# Substitutions in a minibinder against a GrpB family protein

Our target is a GrpB family protein, with this sequence: MGDISQTEPSEPVELIGGVEKRVIKVVPPDPAWSAKFAVERETIATALGVKAVRVDHIGSTSVPGLAAKPIIDIALSVGDVDREEDYLTDLITAGYQLRVREPGHRMVRTPDLGVHVHVCTAGSDWERRQLLFRDGLRYDESDRATYNSLKTQLAQRDWPDMNAYAAAKSPLITEITARAEKWAARSGWTV

We start from this 63-residue minibinder: MEELRREVDEGKVFEPEFDLKMDEIVEYLNEQIRNPEVGAEDRADARDMLIKVRGYLMFLEDM

Every structure and binding effect here is a computational prediction, and none is a laboratory measurement.

## Round 1: Leu60Phe

Leu60Phe is predicted to weaken binding to the target. In the starting design, our first incumbent, Leu60 sits on binder helix 3 against the target's Ser170 and Ile173. The variant cannot be placed reliably, so we can only infer that this spot prefers leucine's size and shape to a rigid ring. We keep leucine.

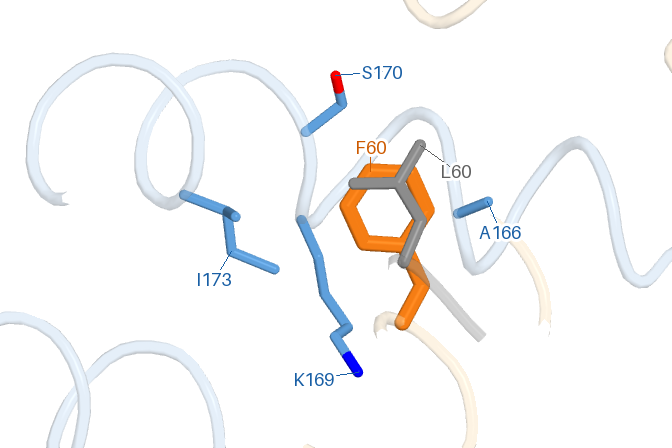
Leu60Phe near target Ala166, Lys169, Ser170 and Ile173, with the old side chain gray, the new one orange and target residues blue. Only one of the repeated predictions is pictured each time, with dashes for its possible hydrogen bonds; the text counts only contacts that most of the models share.

## Round 2: Arg47Phe

With Arg47Phe, predicted binding weakens. The binder's Arg47, earlier on helix 3, forms a salt bridge with target Asp82 and rests against target Pro103. Phenylalanine cannot pair with an acid, which may explain the loss, though the modelled complex is too uncertain to show it. Arginine stays.

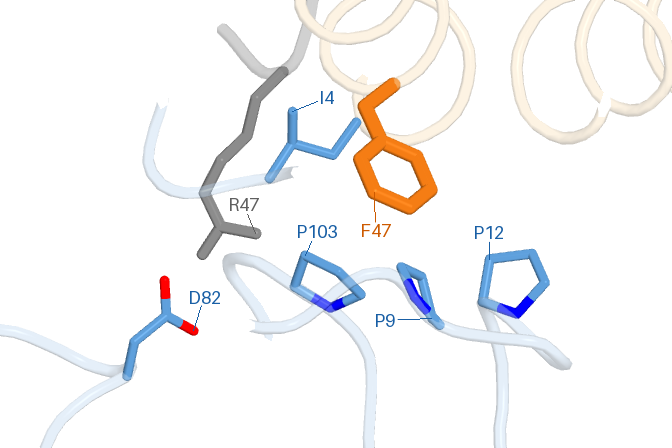
Arg47Phe, with target Pro9, Pro12, Asp82 and Pro103.

## Round 3: Arg34Tyr + Leu60Gln

After Arg34Tyr + Leu60Gln, the binder is expected to hold the target far more loosely than the incumbent does. Arg34, on binder helix 2, only grazes target Pro12, while glutamine puts a polar amide where leucine meets target Ile173. That makes position 60 the likelier culprit, but with paired substitutions and no trustworthy structure, we cannot assign blame. Neither is kept.

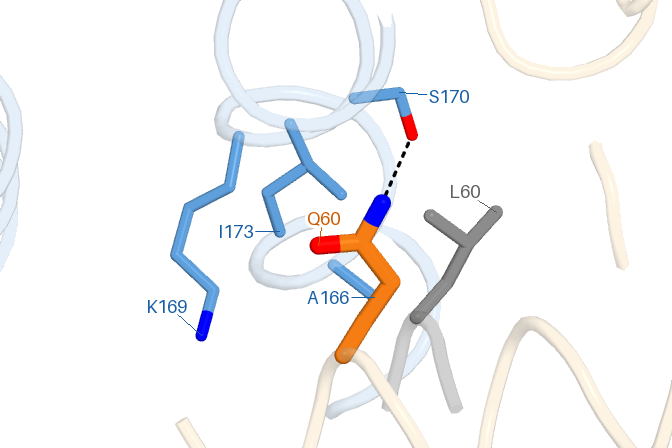
Leu60Gln, with target Ala166, Lys169, Ser170 and Ile173.

## Round 4: Leu60His

Leu60His weakens computed binding. Again, we have no dependable picture of the new contacts. Histidine is flat and fairly polar, and plausibly a poor replacement for a branched hydrocarbon beside target Ser170 and Ile173. The starting design remains the incumbent.

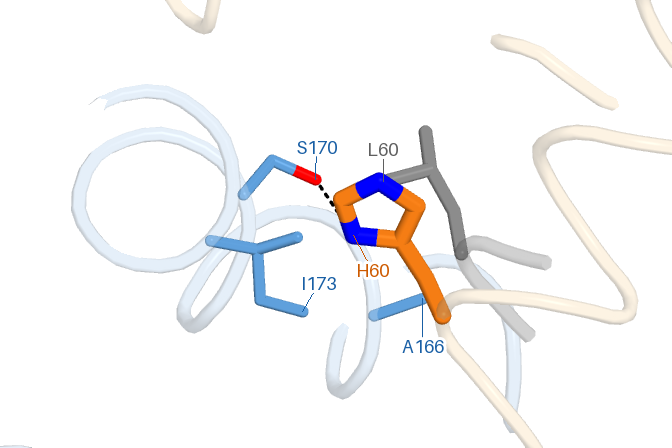
Leu60His, with target Ala166, Ser170 and Ile173.

## Round 5: Asp62Ile

With Asp62Ile, predicted binding improves. Asp62, at the end of binder helix 3, hydrogen-bonds to target His118, but also holds its negative charge close to target Asp73. Isoleucine gives up that bond and nestles against the target's Ile58, Asp73, His118 and Trp126. Relief from repulsion and added nonpolar contact probably outweigh the lost bond. This becomes our incumbent.

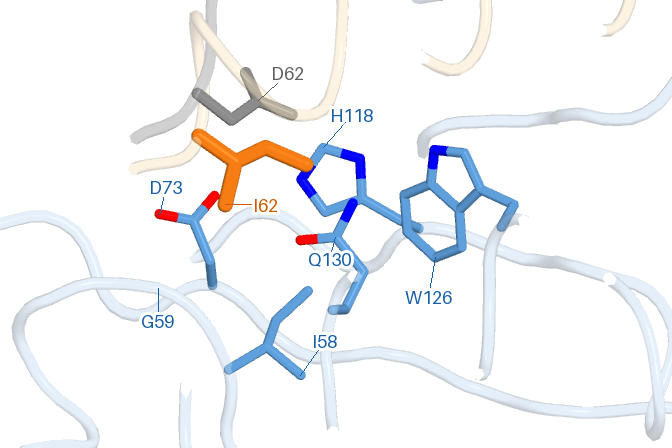
Asp62Ile, with target Ile58, Asp73, His118 and Trp126.

## Round 6: Tyr56Glu

After Tyr56Glu, the modelled binder grips the target more loosely than the incumbent does. Tyr56, on binder helix 3, lies against target Arg129 and hydrogen-bonds to target Ser170. Glutamate instead makes a salt bridge with that arginine. Elsewhere, binder Pro16 loses target Pro171, while binder Ile33 gains target Pro12. The new charge may cost more, in shed water or altered seating, than the salt bridge repays. We keep tyrosine.

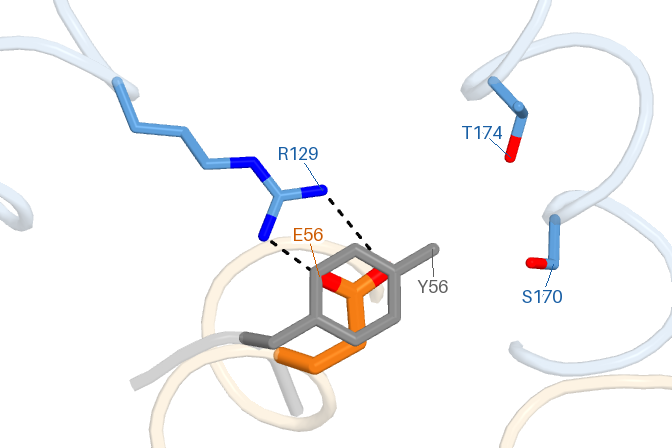
Tyr56Glu, with target Arg129, Ser170 and Thr174.

## Round 7: Arg47Lys + Leu60Trp

Arg47Lys + Leu60Trp is predicted to weaken binding greatly. Lysine keeps the charge at binder position 47, but touches target Pro9 in place of Pro103. Tryptophan retains leucine's contacts and adds target Ala167, while binder Tyr56 loses its hydrogen bond to target Ser170. The large ring may crowd this patch, but the contacts do not readily explain such a drop, and either substitution could contribute. We discard both.

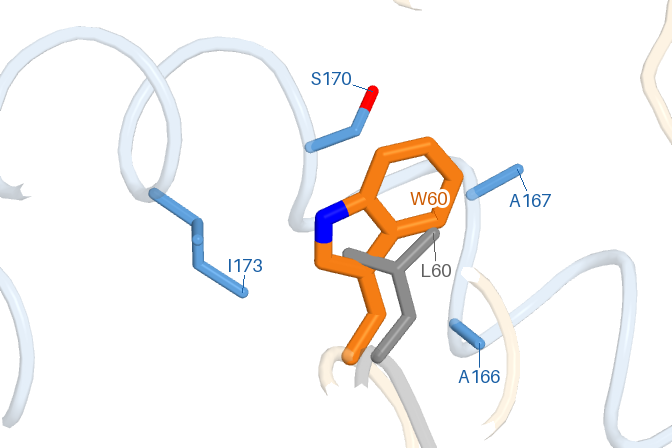
Leu60Trp, with target Ala166, Ala167, Ser170 and Ile173.

## Round 8: Asp23Ala

With Asp23Ala, computed binding holds steady. Asp23, on binder helix 2, hydrogen-bonds to target Asn163, whereas alanine makes no lasting contact. That bond seems to be worth little, perhaps because water serves both partners about as well. The incumbent stands, with its aspartate.

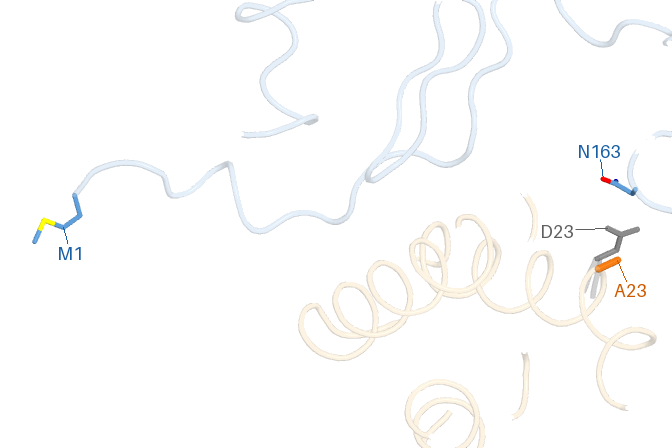
Asp23Ala, with target Met1 and Asn163.

## Round 9: Phe59Glu

After Phe59Glu, the binder is predicted to hold on far more loosely than the incumbent does. Phe59, on binder helix 3, fits among the target's Arg129, Gln130, Phe133 and Ile173. Glutamate touches target Trp126 and forms a salt bridge with Arg129, but abandons the ring's other partners, and the whole binder shifts. A charge pair apparently cannot replace a ring in this largely nonpolar site. Phenylalanine stays.

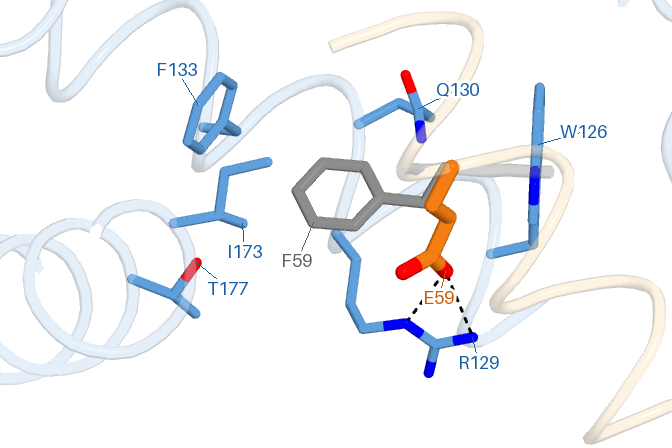
Phe59Glu, with target Trp126, Arg129, Gln130, Phe133 and Ile173.

## Round 10: Met58Trp + Met63Trp

Met58Trp + Met63Trp strengthens predicted binding. Met58, on binder helix 3, touches only target His105. Tryptophan there spreads across the target's Val100, His105, His118 and Trp126, with hydrogen bonds to Glu102 and His105.

At the binder's tail, Met63 lies against target Gly59, Phe133 and Tyr147. Its replacement reaches further, to target Val63, Arg134 and Leu137, and hydrogen-bonds to Gln130. Meanwhile, binder Glu61 gains a salt bridge with target Lys69. Both rings appear to fill available space, though this round cannot separate their effects. We carry both forward.

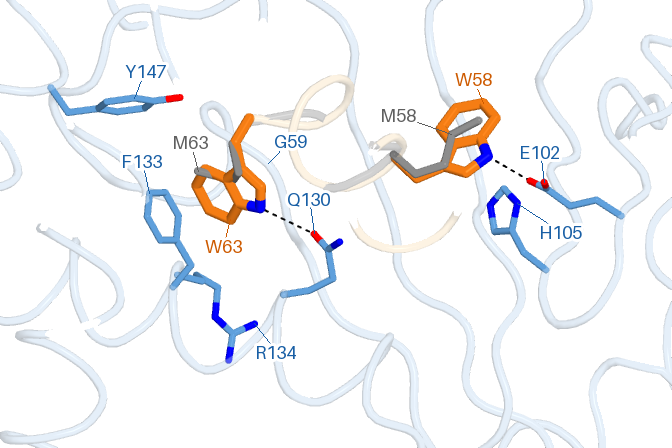
Met58Trp + Met63Trp, with target Glu102, His105, Gln130, Phe133 and Arg134.

## Round 11: Asp19Val

With Asp19Val, modelled binding improves greatly. In the incumbent, Asp19 on binder helix 2 has no stable partner. Valine settles onto the target's Ala166 and Ala167, while binder Leu20 picks up target Ala164 and binder Leu60 regains a contact with target Ser170. Alanines offer a charge little compensation for leaving water, so a compact hydrophobic side chain probably lets the helices meet more snugly. Valine joins the incumbent.

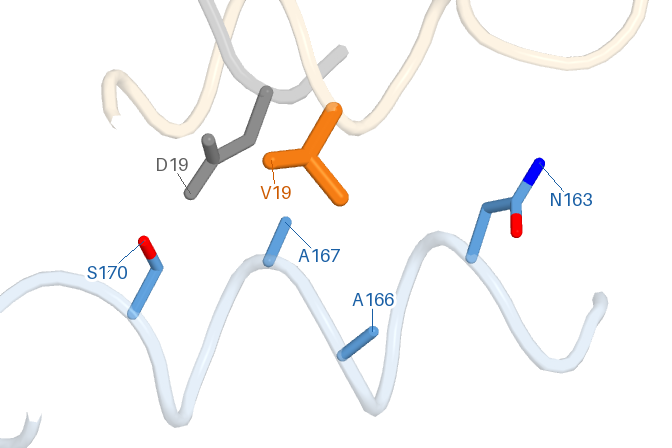
Asp19Val, with target Asn163, Ala166, Ala167 and Ser170.

## Round 12: Pro16Arg + Asp23Glu

After Pro16Arg + Asp23Glu, the binder's expected hold is looser than the incumbent's. Pro16, on binder helix 2, rests against target Ala167 and Pro171, and arginine keeps only the alanine contact. Glutamate at binder position 23 trades the hydrogen bond to target Asn163 for a glancing touch. Since that bond seemed dispensable in round 8, losing proline is the likelier cause, although it is not tested alone. Neither substitution is kept.

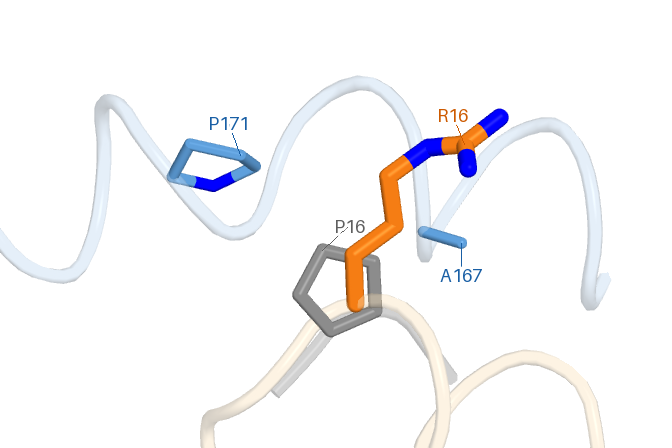
Pro16Arg, with target Ala167 and Pro171.

## Round 13: Phe14Arg

Phe14Arg leaves predicted binding essentially unchanged. Phe14 sits in a binder loop and hydrogen-bonds to target Ser170 through its backbone. Arginine preserves that bond and adds contact with target Thr174, while binder Phe59 slips off target Gln130. A backbone interaction would explain why such different side chains do equally well. The incumbent keeps phenylalanine.

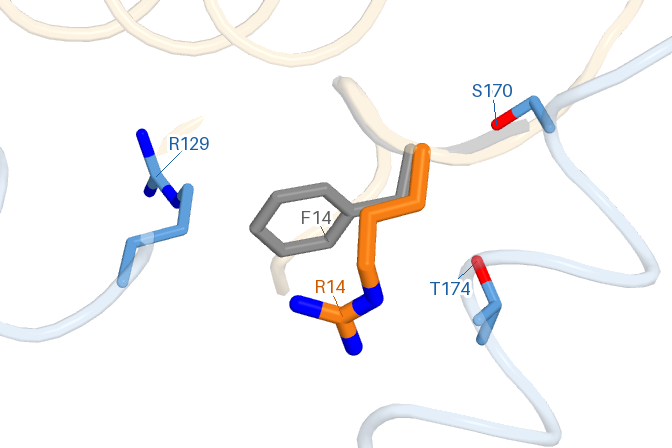
Phe14Arg, with target Arg129, Ser170 and Thr174.

## Round 14: Glu61Gln

With Glu61Gln, computed binding stays about level. Glu61, on binder helix 3, forms salt bridges with target Arg22 and Lys69, whereas neutral glutamine merely brushes that arginine. Binder Leu60 also gains contact with target Ile173. That might compensate, or the bridges may bring little net benefit in water; the contacts do not settle it. We keep glutamate.

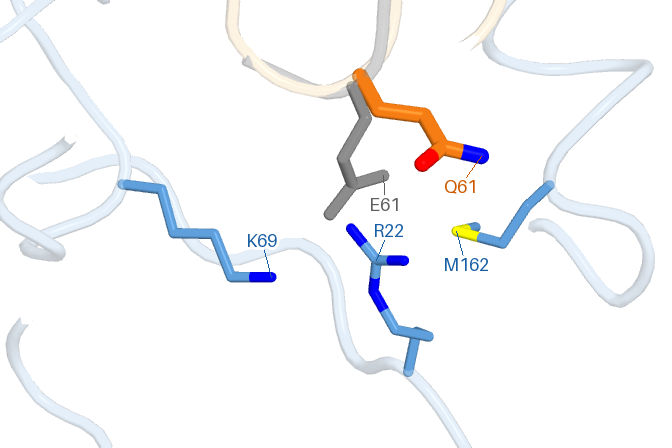
Glu61Gln, with target Arg22, Lys69 and Met162.

## Round 15: Trp63Met

After Trp63Met, the binder is predicted to hold on about as tightly as the incumbent does. Restoring methionine at the tail gives up contacts including target Val63, Arg134 and Leu137. It still touches target Gly59 and Phe133, and the backbone hydrogen bonds to target Ser60, Tyr147 and Lys151 survive. The extra bulk looks optional, which suggests that binder Trp58 supplies most of the gain in round 10. The incumbent retains Trp63.

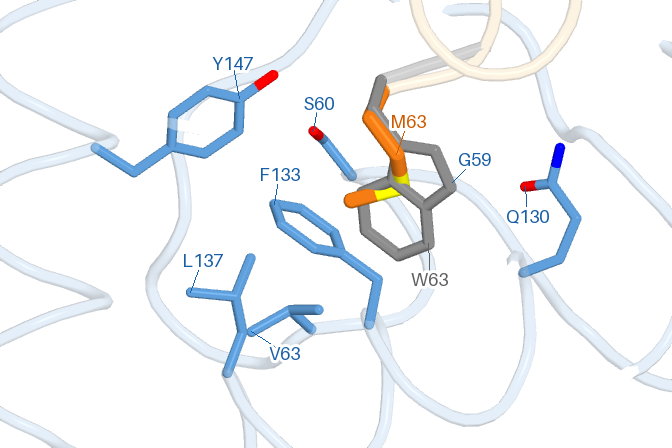
Trp63Met, with target Gly59, Ser60, Val63, Phe133, Leu137 and Tyr147.

## Round 16: Ile62Met

Ile62Met leaves modelled binding much as it is. At this binder position, both side chains meet target Ile58, Asp73, His118 and Trp126. The variant adds a hydrogen bond between its backbone and that of target Ser60, while binder Leu60 loses touch with target Ser170. Either uncharged, hydrophobic residue seems to suit the pocket. Isoleucine stays.

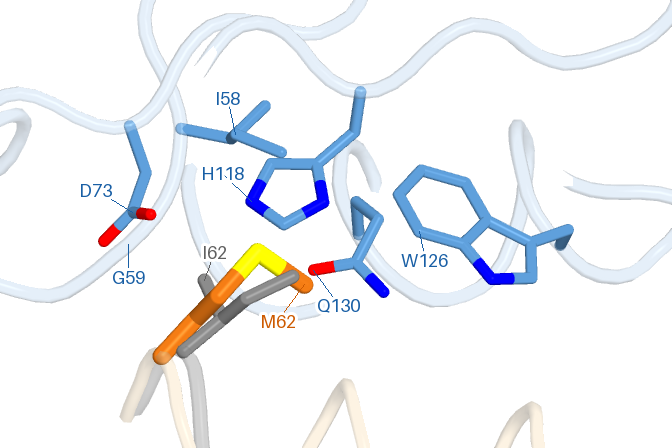
Ile62Met, with target Ile58, Asp73, His118 and Trp126.

## Round 17: Leu60Gly

With Leu60Gly, predicted binding weakens. The binder keeps its backbone hydrogen bond to target Lys169, but has no side chain left here to cover target Ala166 and Ser170. Binder Leu50 also loses target Val13. Glycine probably leaves a gap and may loosen the helix, again pointing to a site suited to leucine. We keep the incumbent.

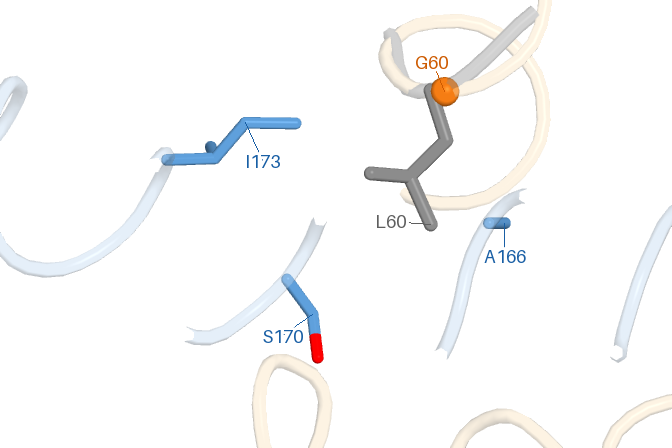
Leu60Gly, with target Ala166, Ser170 and Ile173.

## Round 18: Tyr56Ala

After Tyr56Ala, the binder's computed grip is about as tight as the incumbent's. Binder Tyr56 hydrogen-bonds to target Ser170, and alanine has no persistent contact. Since the ring and its bond appear dispensable, the loss in round 6 more likely comes from introducing glutamate than from removing tyrosine. The incumbent is unchanged.

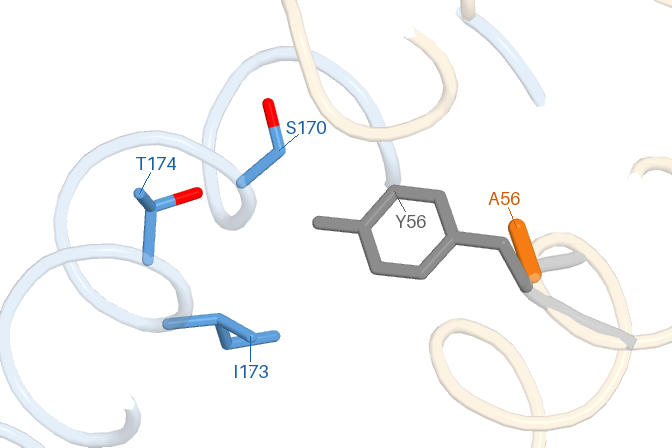
Tyr56Ala, with target Ser170, Ile173 and Thr174.

## Asp19Val + Met58Trp + Asp62Ile + Met63Trp

Our best design overall is the incumbent from round 11. It is predicted to bind far better than the start, and its interface is modelled with confidence.

Here is its sequence: MEELRREVDEGKVFEPEFVLKMDEIVEYLNEQIRNPEVGAEDRADARDMLIKVRGYLWFLEIW

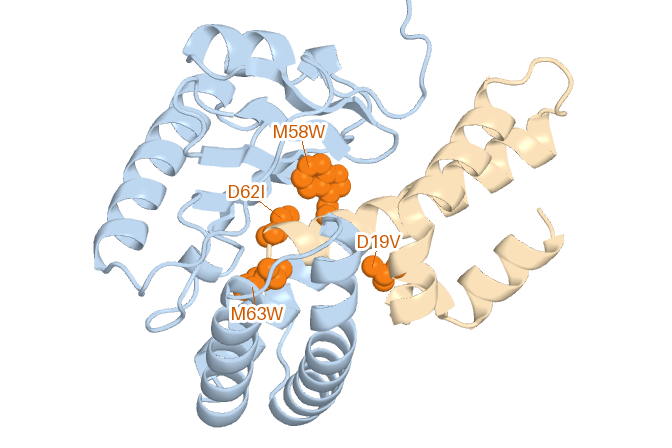
The whole final complex, with the target pale blue, the binder pale orange and the side chains from Asp19Val + Met58Trp + Asp62Ile + Met63Trp as orange spheres.

So what does this target want from a binder? The predictions favor well-fitted hydrophobic side chains at the end of binder helix 3. That means tryptophan at 58, beside target His105 and Trp126; phenylalanine at 59, against target Phe133 and Ile173; leucine at 60, by target Ala166 and Ser170; and isoleucine or methionine at 62, near target Ile58 and Asp73. On binder helix 2, they strongly favor a compact nonpolar residue, valine, at 19, facing target Ala166 and Ala167. They also support keeping the binder's Arg47 and, less certainly, Pro16.

There is more freedom elsewhere in the binder. Tryptophan and methionine both serve at 63, and arginine at 14, alanine at 23 or 56, and glutamine at 61 each leave predicted binding about the same.

The predictions argue against acidic residues at binder positions 19, 56, 59 and 62, and against rings, glycine and probably polar side chains at 60. Above all, they favor keeping a fitted nonpolar contact over trading it for a salt bridge.